Reshaping a nanobody against an antibiotic biosynthesis monooxygenase

A glutamate on a strand stands out among mostly nonpolar neighbours at this site on an antibiotic biosynthesis monooxygenase from an Actinomycetes bacterium. Helices and loops supply the rest of the surface.

Target sequence: MIVISGRMRFDPAHRDHALAEIAPVVAATATEEGNVHYRYYADLEDPNVLLLFEEWRDDEALQAHFAQPYVLSFLEQLPTLGMVEASVHRYDVSTKSLMG

Starting nanobody: QVQLQESGGGLVQAGGSLRLSCVASGRDLSRFVDVWFRQAPGKERKFVAAIYEKVTNYAESVKGRFTISRDNAKNTVHLQMNSLKPEDTAVYYCHSLLYFSFEAYWGKGTQVTVSS

Computed backbone of the complex, before any changes:
């Protein structure tokens, strides 16, 4: 299993437009066979900070996501959507266990 | 500093083949998504093919005729175009981008002309 954890800051003037462009990407990603989880969340202390959490079945599933035209189009838009900071990490997960 | 340079375009008869190359300099792009786009005169730029690691994706109009591949040792991406049609006539652009980064690069394009 692959986990992607991202933290992105958006210019307040563009935040609502960014959310509107993110929504169809979330919907489309949910239809990908190897996607387990894909959601954006707002930071509780700063609504201009969005957190992205992704779970992918395996590396091939994640690679297929990166090759999607709608994903590529979205990634090219990010600077014009007011994204001013980004930090994204990949985790290769050996075990996932339910604790609650 | 970072440059993408396309080559291999030209004039070809319908049914023929061409091989496009895109050489990156100034940065190792092995971890980038590599994409080919094309733009016919007066039309929007359209997706052709993408490669990331071992996975490829193609526009429906080129599937089965075009093959994208990558040579990481040479920092080069190729587009093998077979069974060319007049509808494939366009300027072909290579594009490389890193996921959730401000790093994205475009080539200047190479003309492909397919005569009937």
């Amino acid at each position: 299993m692959i986990v992607i954890s991202g933290r992105m800051r958006f210019d307040p003037a563009h935040r609502d437009h960014a959310l509107a462009e993110i929504a169809p990407v979330v919907a489309a990603t949910a239809t990908e066979e190897g996607n387990v989880h894909y959601r954006y969340y707002a930071d509780l202390e700063d609504p201009n900070v969005l957190l992205l959490f992704e779970e992918w079945r395996d590396d091939e599933a994640l690679q297929a996501h990166f090759a999607q035209p709608y994903v590529l189009s979205f990634l090219e838009q990010l600077p014009t959507l007011g994204m001013v900071e980004a930090s994204v990490h990949r985790y290769d997960v050996s075990t996932k266990s339910l604790m609650g | 500093q970072v440059q993408l340079q396309e080559s291999g375009g030209g004039l070809v008869q319908a049914g023929g083949s061409l091989r496009l190359s895109c050489v990156a300099s100034g940065r190792d792009l092995s971890r980038f998504v590599d994409v080919w786009f094309r733009q016919a005169p007066g039309k929007e730029r359209k997706f052709v093919a993408a490669i990331y690691e071992k996975v490829t994706n193609y526009a429906e109009s080129v599937k089965g005729r075009f093959t994208i591949s990558r040579d990481n040792a040479k920092n080069t991406v190729h587009l093998q175009m077979n069974s060319l049609k007049p509808e494939d006539t366009a300027v072909y652009y290579c594009h490389s981008l890193l996921y959730f980064s401000f790093e994205a690069y475009w080539g200047k394009g190479t003309q492909v002309t397919v005569s009937s």

All structures and binding effects here are computed, and none is measured. Residues are numbered sequentially along each chain, not by an antibody scheme. Each round edits the working design, the best so far, beginning with a nanobody that has no reliably modelled position on the target.

Problem 1. F100Y adds a hydroxyl to binder Phe100 in CDR3, the third binding loop, where no contacts can yet be assigned. What happens?

Solution. Predicted binding is about the same, and the starting design stays. The nanobody still cannot be placed with confidence.

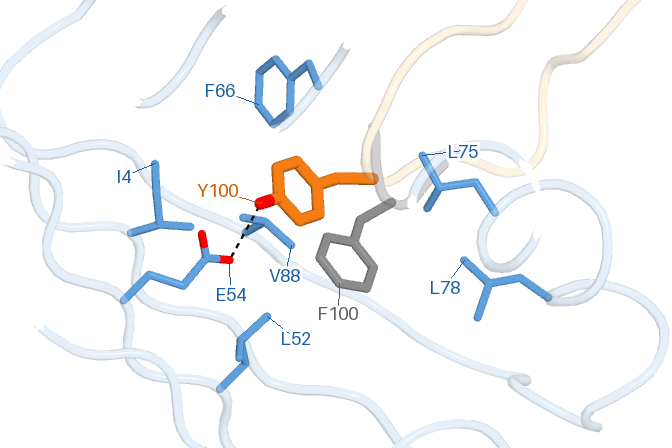
F100Y near target Glu54 and Phe66, with the old side chain gray, the new one orange and target residues blue. The close-ups each come from a single predicted structure, whose polar contacts are dashed; a bond that most other predictions lack is treated as absent in the text.

Problem 2. Y99P puts proline in place of the neighbouring binder Tyr99, also without assignable contacts. How does the design fare?

Solution. It is predicted to bind far more tightly and becomes the working design. A defined complex appears, with Pro99 against target Phe66. Proline restricts the backbone and may hold CDR3 in a shape that fits.

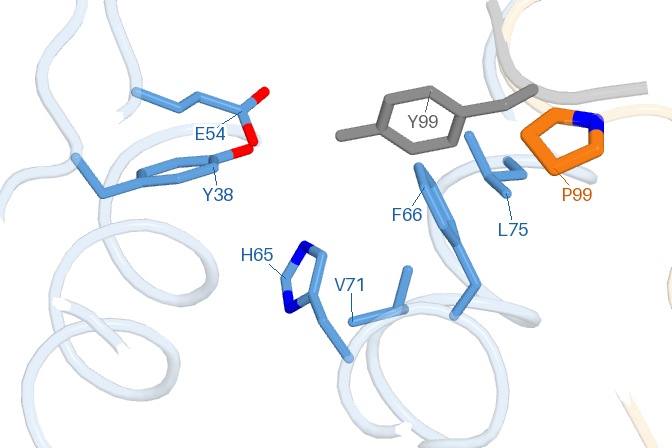
Y99P with target Phe66, Val71 and Leu75.

Problem 3. L97E makes an acid of the CDR3 leucine resting on target Leu72 and Leu75. What follows?

Solution. The variant is predicted to bind more weakly and is dropped. Glu97 keeps both contacts and hydrogen-bonds to the backbone of target Glu76, while binder Trp106 displaces His95 as a partner of Glu76. A negative charge probably sits poorly beside two leucines and another acid.

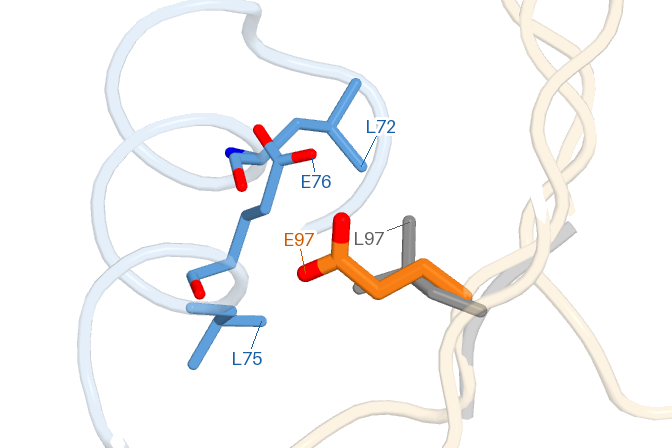
L97E with target Leu72, Leu75 and Glu76.

Problem 4. E53Q removes the charge from binder Glu53, which lies against target Gln63 from the second loop, CDR2. What is the effect?

Solution. Predicted binding hardly moves, so Glu53 stays. Gln53 adds a hydrogen bond to target Gln63, which may merely replace one with water.

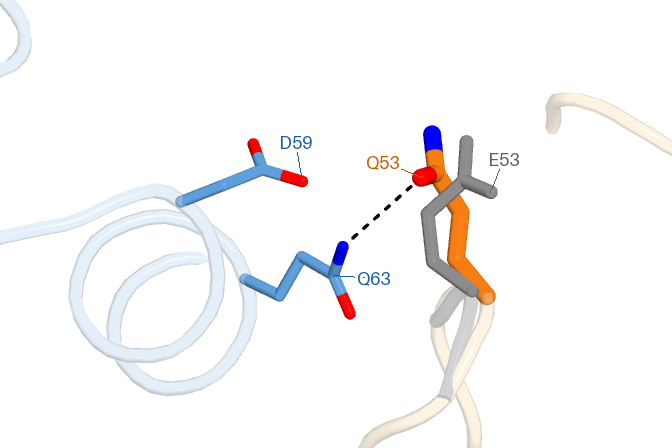
E53Q with target Asp59 and Gln63.

Problem 5. Y52S/F100D replaces two binder rings: Tyr52, touching target Gln63 and Phe66, and Phe100, touching target Phe66 and Val88. What results?

Solution. This design is predicted to bind far more weakly and is set aside. The nanobody shifts, Ser52 only grazes target Gln63, and Asp100 just reaches target Val88 and Arg90. Lost aromatic packing is a plausible cause, but this round cannot separate the replacements.

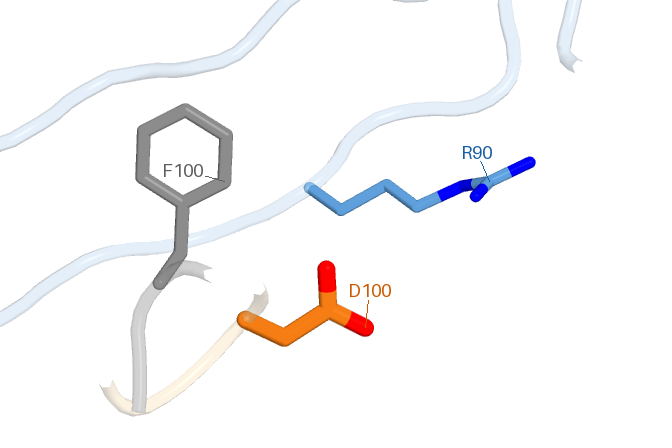
F100D near target Arg90, with the old binder laid onto the new pose.

Problem 6. F100Y returns, now beside Pro99, with binder Phe100 lying against target Phe66 and Val88. What happens in this setting?

Solution. The design is predicted to bind more tightly, and Tyr100 is carried forward. It keeps both contacts, adds target Ile4 and hydrogen-bonds to target Glu54, the strand glutamate. Tyrosine seems to suit an acid in nonpolar surroundings, apparently only once Pro99 has positioned the loop.

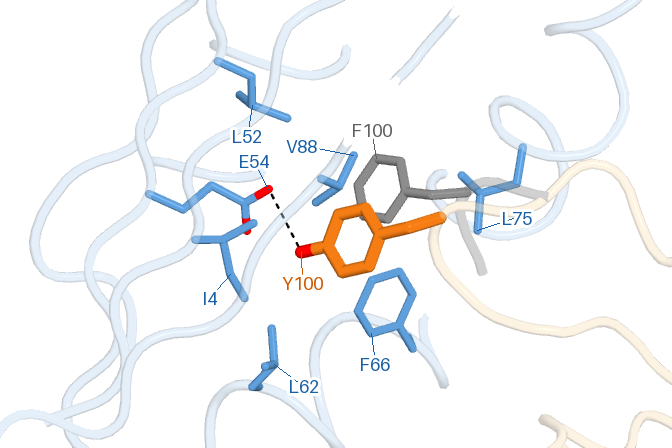
F100Y with target Ile4, Glu54, Phe66 and Val88.

Problem 7. A104F puts a ring on CDR3 Ala104, which has no lasting contact with the target. How does binding respond?

Solution. It is predicted to stay much the same, and the replacement is not kept. Phe104 reaches target Leu75, Glu76 and Pro79, so the contacts alone do not explain the result.

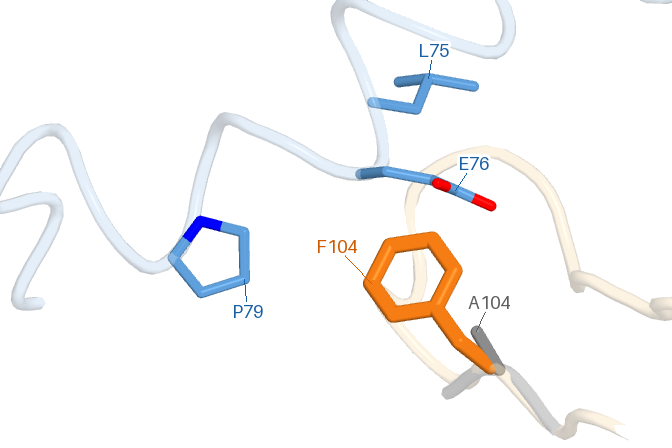
A104F with target Leu75, Glu76 and Pro79.

Problem 8. H95N/L97N alters binder His95, hydrogen-bonded to target Glu76, and Leu97, in contact with target Leu72. What do two asparagines do?

Solution. They leave predicted binding about level, and the working design stands. Asn95 makes no steady contact, and Asn97 only brushes target Leu72 and Leu75. A new salt bridge from binder Arg45 to target Glu76 may offset the losses.

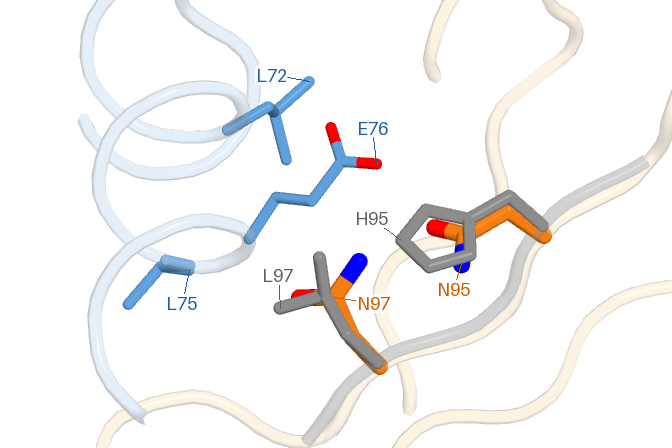
H95N/L97N with target Leu72, Leu75 and Glu76.

Problem 9. V55S/P99N changes CDR2 Val55, which meets target Gln63 and Ala64, and binder Pro99, which meets target Phe66. What is the outcome?

Solution. Predicted to bind far more weakly, this variant is discarded. Ser55 hydrogen-bonds to the backbone of target Ala64, and Asn99 touches target Phe66 and Leu75, but binder Ala50 and Leu97 lose target Ala67 and Leu72, respectively. Removing proline may loosen the loop, though the serine could also contribute.

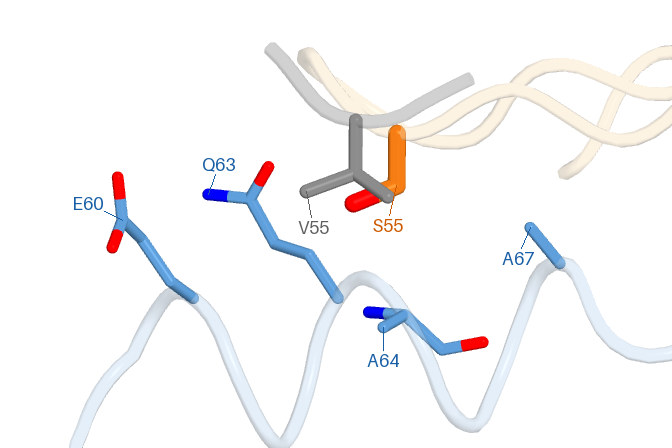
V55S with target Gln63, Ala64 and Ala67.

Problem 10. V33H/V55I enlarges two binder valines: Val33 in CDR1, against target Leu72, and Val55, against target Gln63 and Ala64. How does the pair fare?

Solution. The nanobody is predicted to bind far more weakly, so both valines stay. No dependable complex remains to inspect. Crowding against the helices is possible, but neither replacement is tested alone.

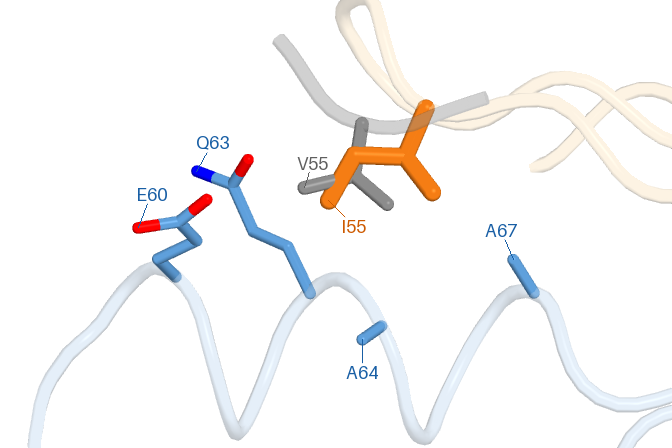
V55I with target Glu60, Gln63 and Ala64.

Problem 11. Y52S/A104F shrinks binder Tyr52, which lies on target Gln63 and Phe66, and enlarges binder Ala104, which has no steady partner. What does the combination do?

Solution. It is predicted to bind more tightly, and both replacements enter the working design. Ser52 hydrogen-bonds to target Gln63, which loses its bond to the backbone of binder Lys54, and Phe104 covers target Leu75 and Glu76. Binder Tyr100 trades target Ile4 for Met8. Since A104F alone changes little, serine probably helps, perhaps by letting CDR2 settle closer, although it may need Phe104 to do so.

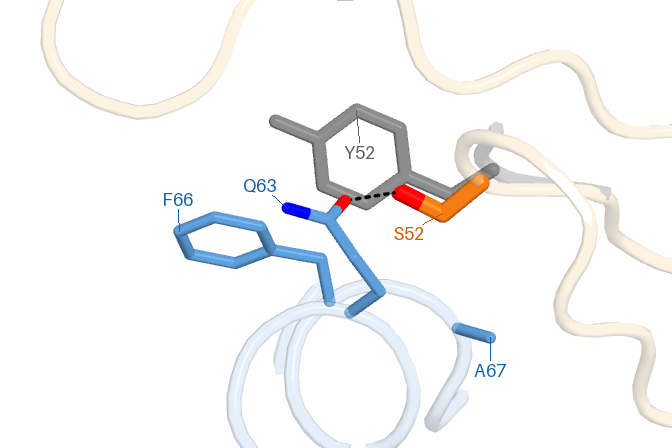
Y52S with target Gln63, Phe66 and Ala67.

Problem 12. Y100D puts aspartate in place of binder Tyr100, which touches target Met8, Leu52, Phe66, Leu75 and Val88 and hydrogen-bonds to Glu54. What follows?

Solution. The variant is predicted to bind far more weakly and is rejected. Asp100 holds no steady contact. It is probably too short and polar for this pocket, and target Glu54 may repel it.

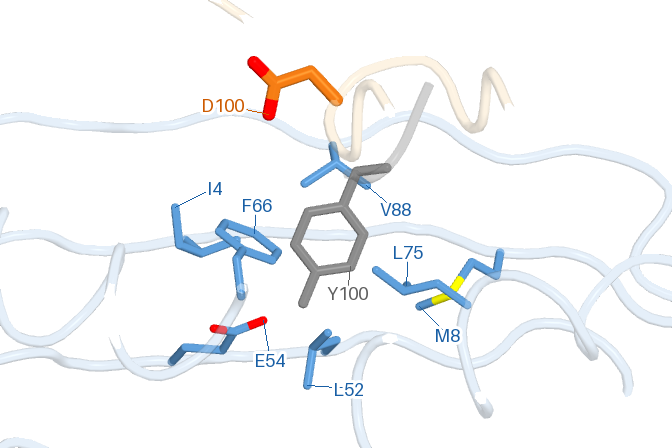
Y100D with target Met8, Leu52, Glu54 and Phe66.

Problem 13. S52Q lengthens binder Ser52, a hydrogen-bond partner of target Gln63. What is the effect?

Solution. With glutamine the design is predicted to bind more weakly, so serine remains. Gln52 touches target Gln63 and Phe66 without the hydrogen bond, as tyrosine did, and binder Glu53 comes near the like-charged target Asp59. A small polar side chain seems to fit better.

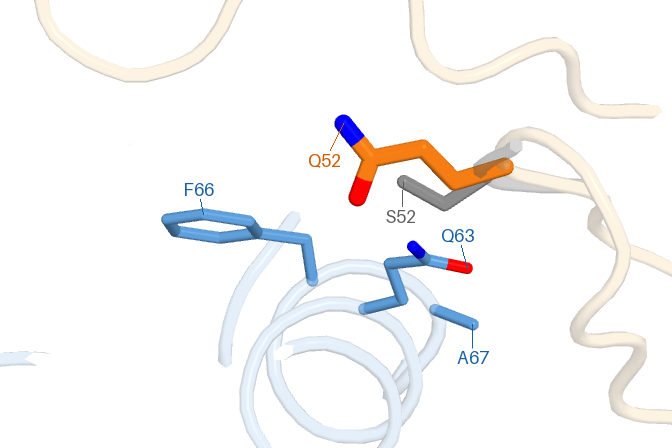
S52Q with target Gln63, Phe66 and Ala67.

Problem 14. Y100H offers a different ring where binder Tyr100 bonds to target Glu54 amid Met8, Leu52, Phe66, Leu75 and Val88. How does histidine compare?

Solution. This design is predicted to bind far more weakly, and tyrosine stays. His100 still bonds to target Glu54 and touches Ile4, Phe66 and Val88, but misses Met8, Leu52 and Leu75. The hydrogen bond appears insufficient without a larger, less polar ring.

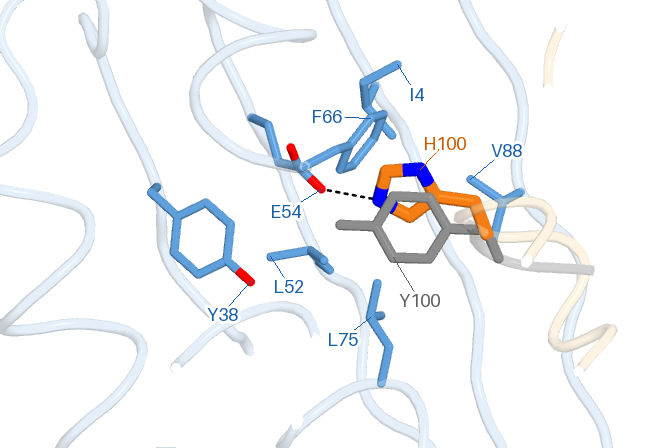
Y100H with target Ile4, Glu54, Phe66 and Val88.

Problem 15. F102W widens the CDR3 ring that rests on target Leu78, Pro79, Met83 and Ala86. What results?

Solution. Predicted binding is essentially unchanged, and Phe102 is retained. Trp102 gains target Met8 and Leu75 but loses Leu78, while binder Tyr100 gives up Met8. The larger ring seems mostly to redistribute packing.

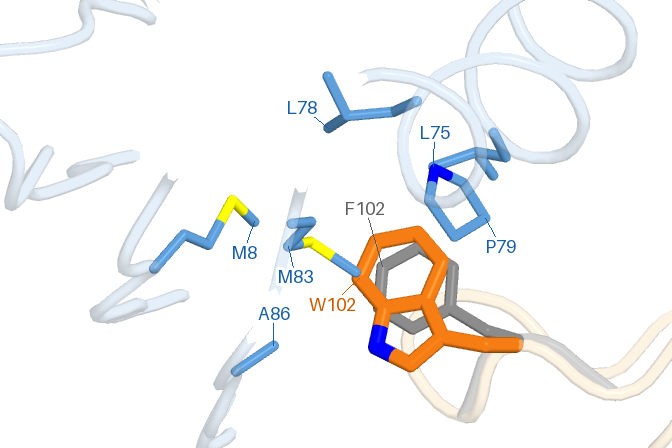
F102W with target Met8, Leu78, Pro79 and Met83.

Problem 16. E53D shortens the CDR2 acid lying against target Gln63. How does the design respond?

Solution. It is predicted to bind about as tightly as before, and Glu53 stays. Asp53 keeps the contact and sits near target Asp59 without evident cost, suggesting a tolerant position.

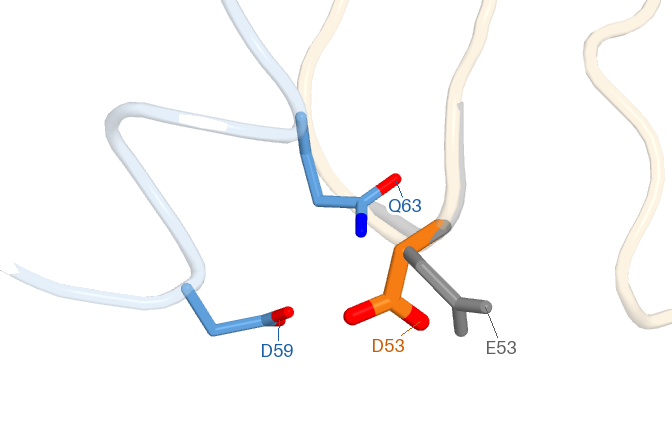
E53D with target Asp59 and Gln63.

Problem 17. P99Q/Y100L replaces binder Pro99, against target Phe66 and Leu75, and binder Tyr100, in the pocket around target Glu54. What happens?

Solution. The variant is predicted to bind far more weakly and is not adopted. It can no longer be placed reliably. Glutamine lacks proline's rigidity and leucine lacks tyrosine's ring and hydroxyl, so either or both could be responsible.

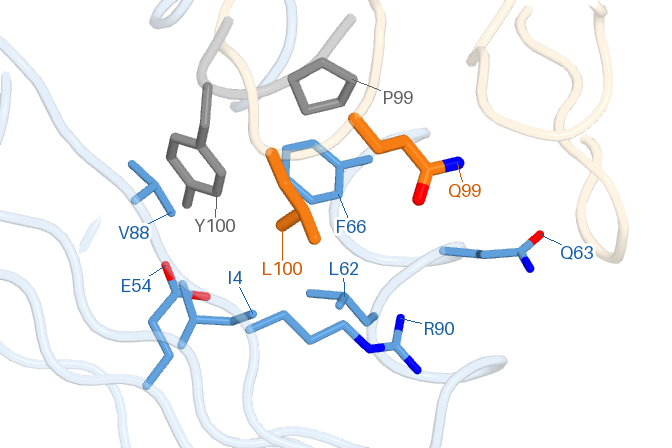
P99Q/Y100L with target Glu54, Phe66 and Val88.

The best design overall comes from round 11 and carries Y52S/Y99P/F100Y/A104F. It has a confidently modelled interface and is predicted to bind far more tightly than the starting nanobody.

Final sequence: QVQLQESGGGLVQAGGSLRLSCVASGRDLSRFVDVWFRQAPGKERKFVAAISEKVTNYAESVKGRFTISRDNAKNTVHLQMNSLKPEDTAVYYCHSLLPYSFEFYWGKGTQVTVSS

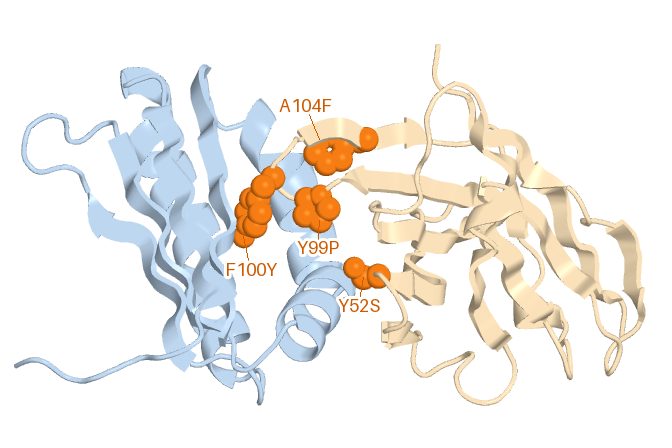
The final complex, with the target pale blue, the binder pale orange and side chains that differ from the start as orange spheres.

Against this target, the predictions favor a CDR3 with proline at 99, resting on target Phe66 and Leu75, and tyrosine at 100, filling the nonpolar pocket while bonding to target Glu54. Binder position 102 accepts phenylalanine or tryptophan near target Pro79 and Met83. In CDR2, they favor a small hydrogen-bonding serine at 52 facing target Gln63, a gain seen together with binder Phe104. Binder Val33, Val35 and Leu97 provide nonpolar cover for target Leu72, while position 53 tolerates glutamate, glutamine or aspartate.

The predictions disfavor an acid at binder position 97 or 100, histidine at 100 and glutamine at 52. They also argue for caution in replacing binder Pro99, Val33 or Val55, although those losses come only from paired replacements.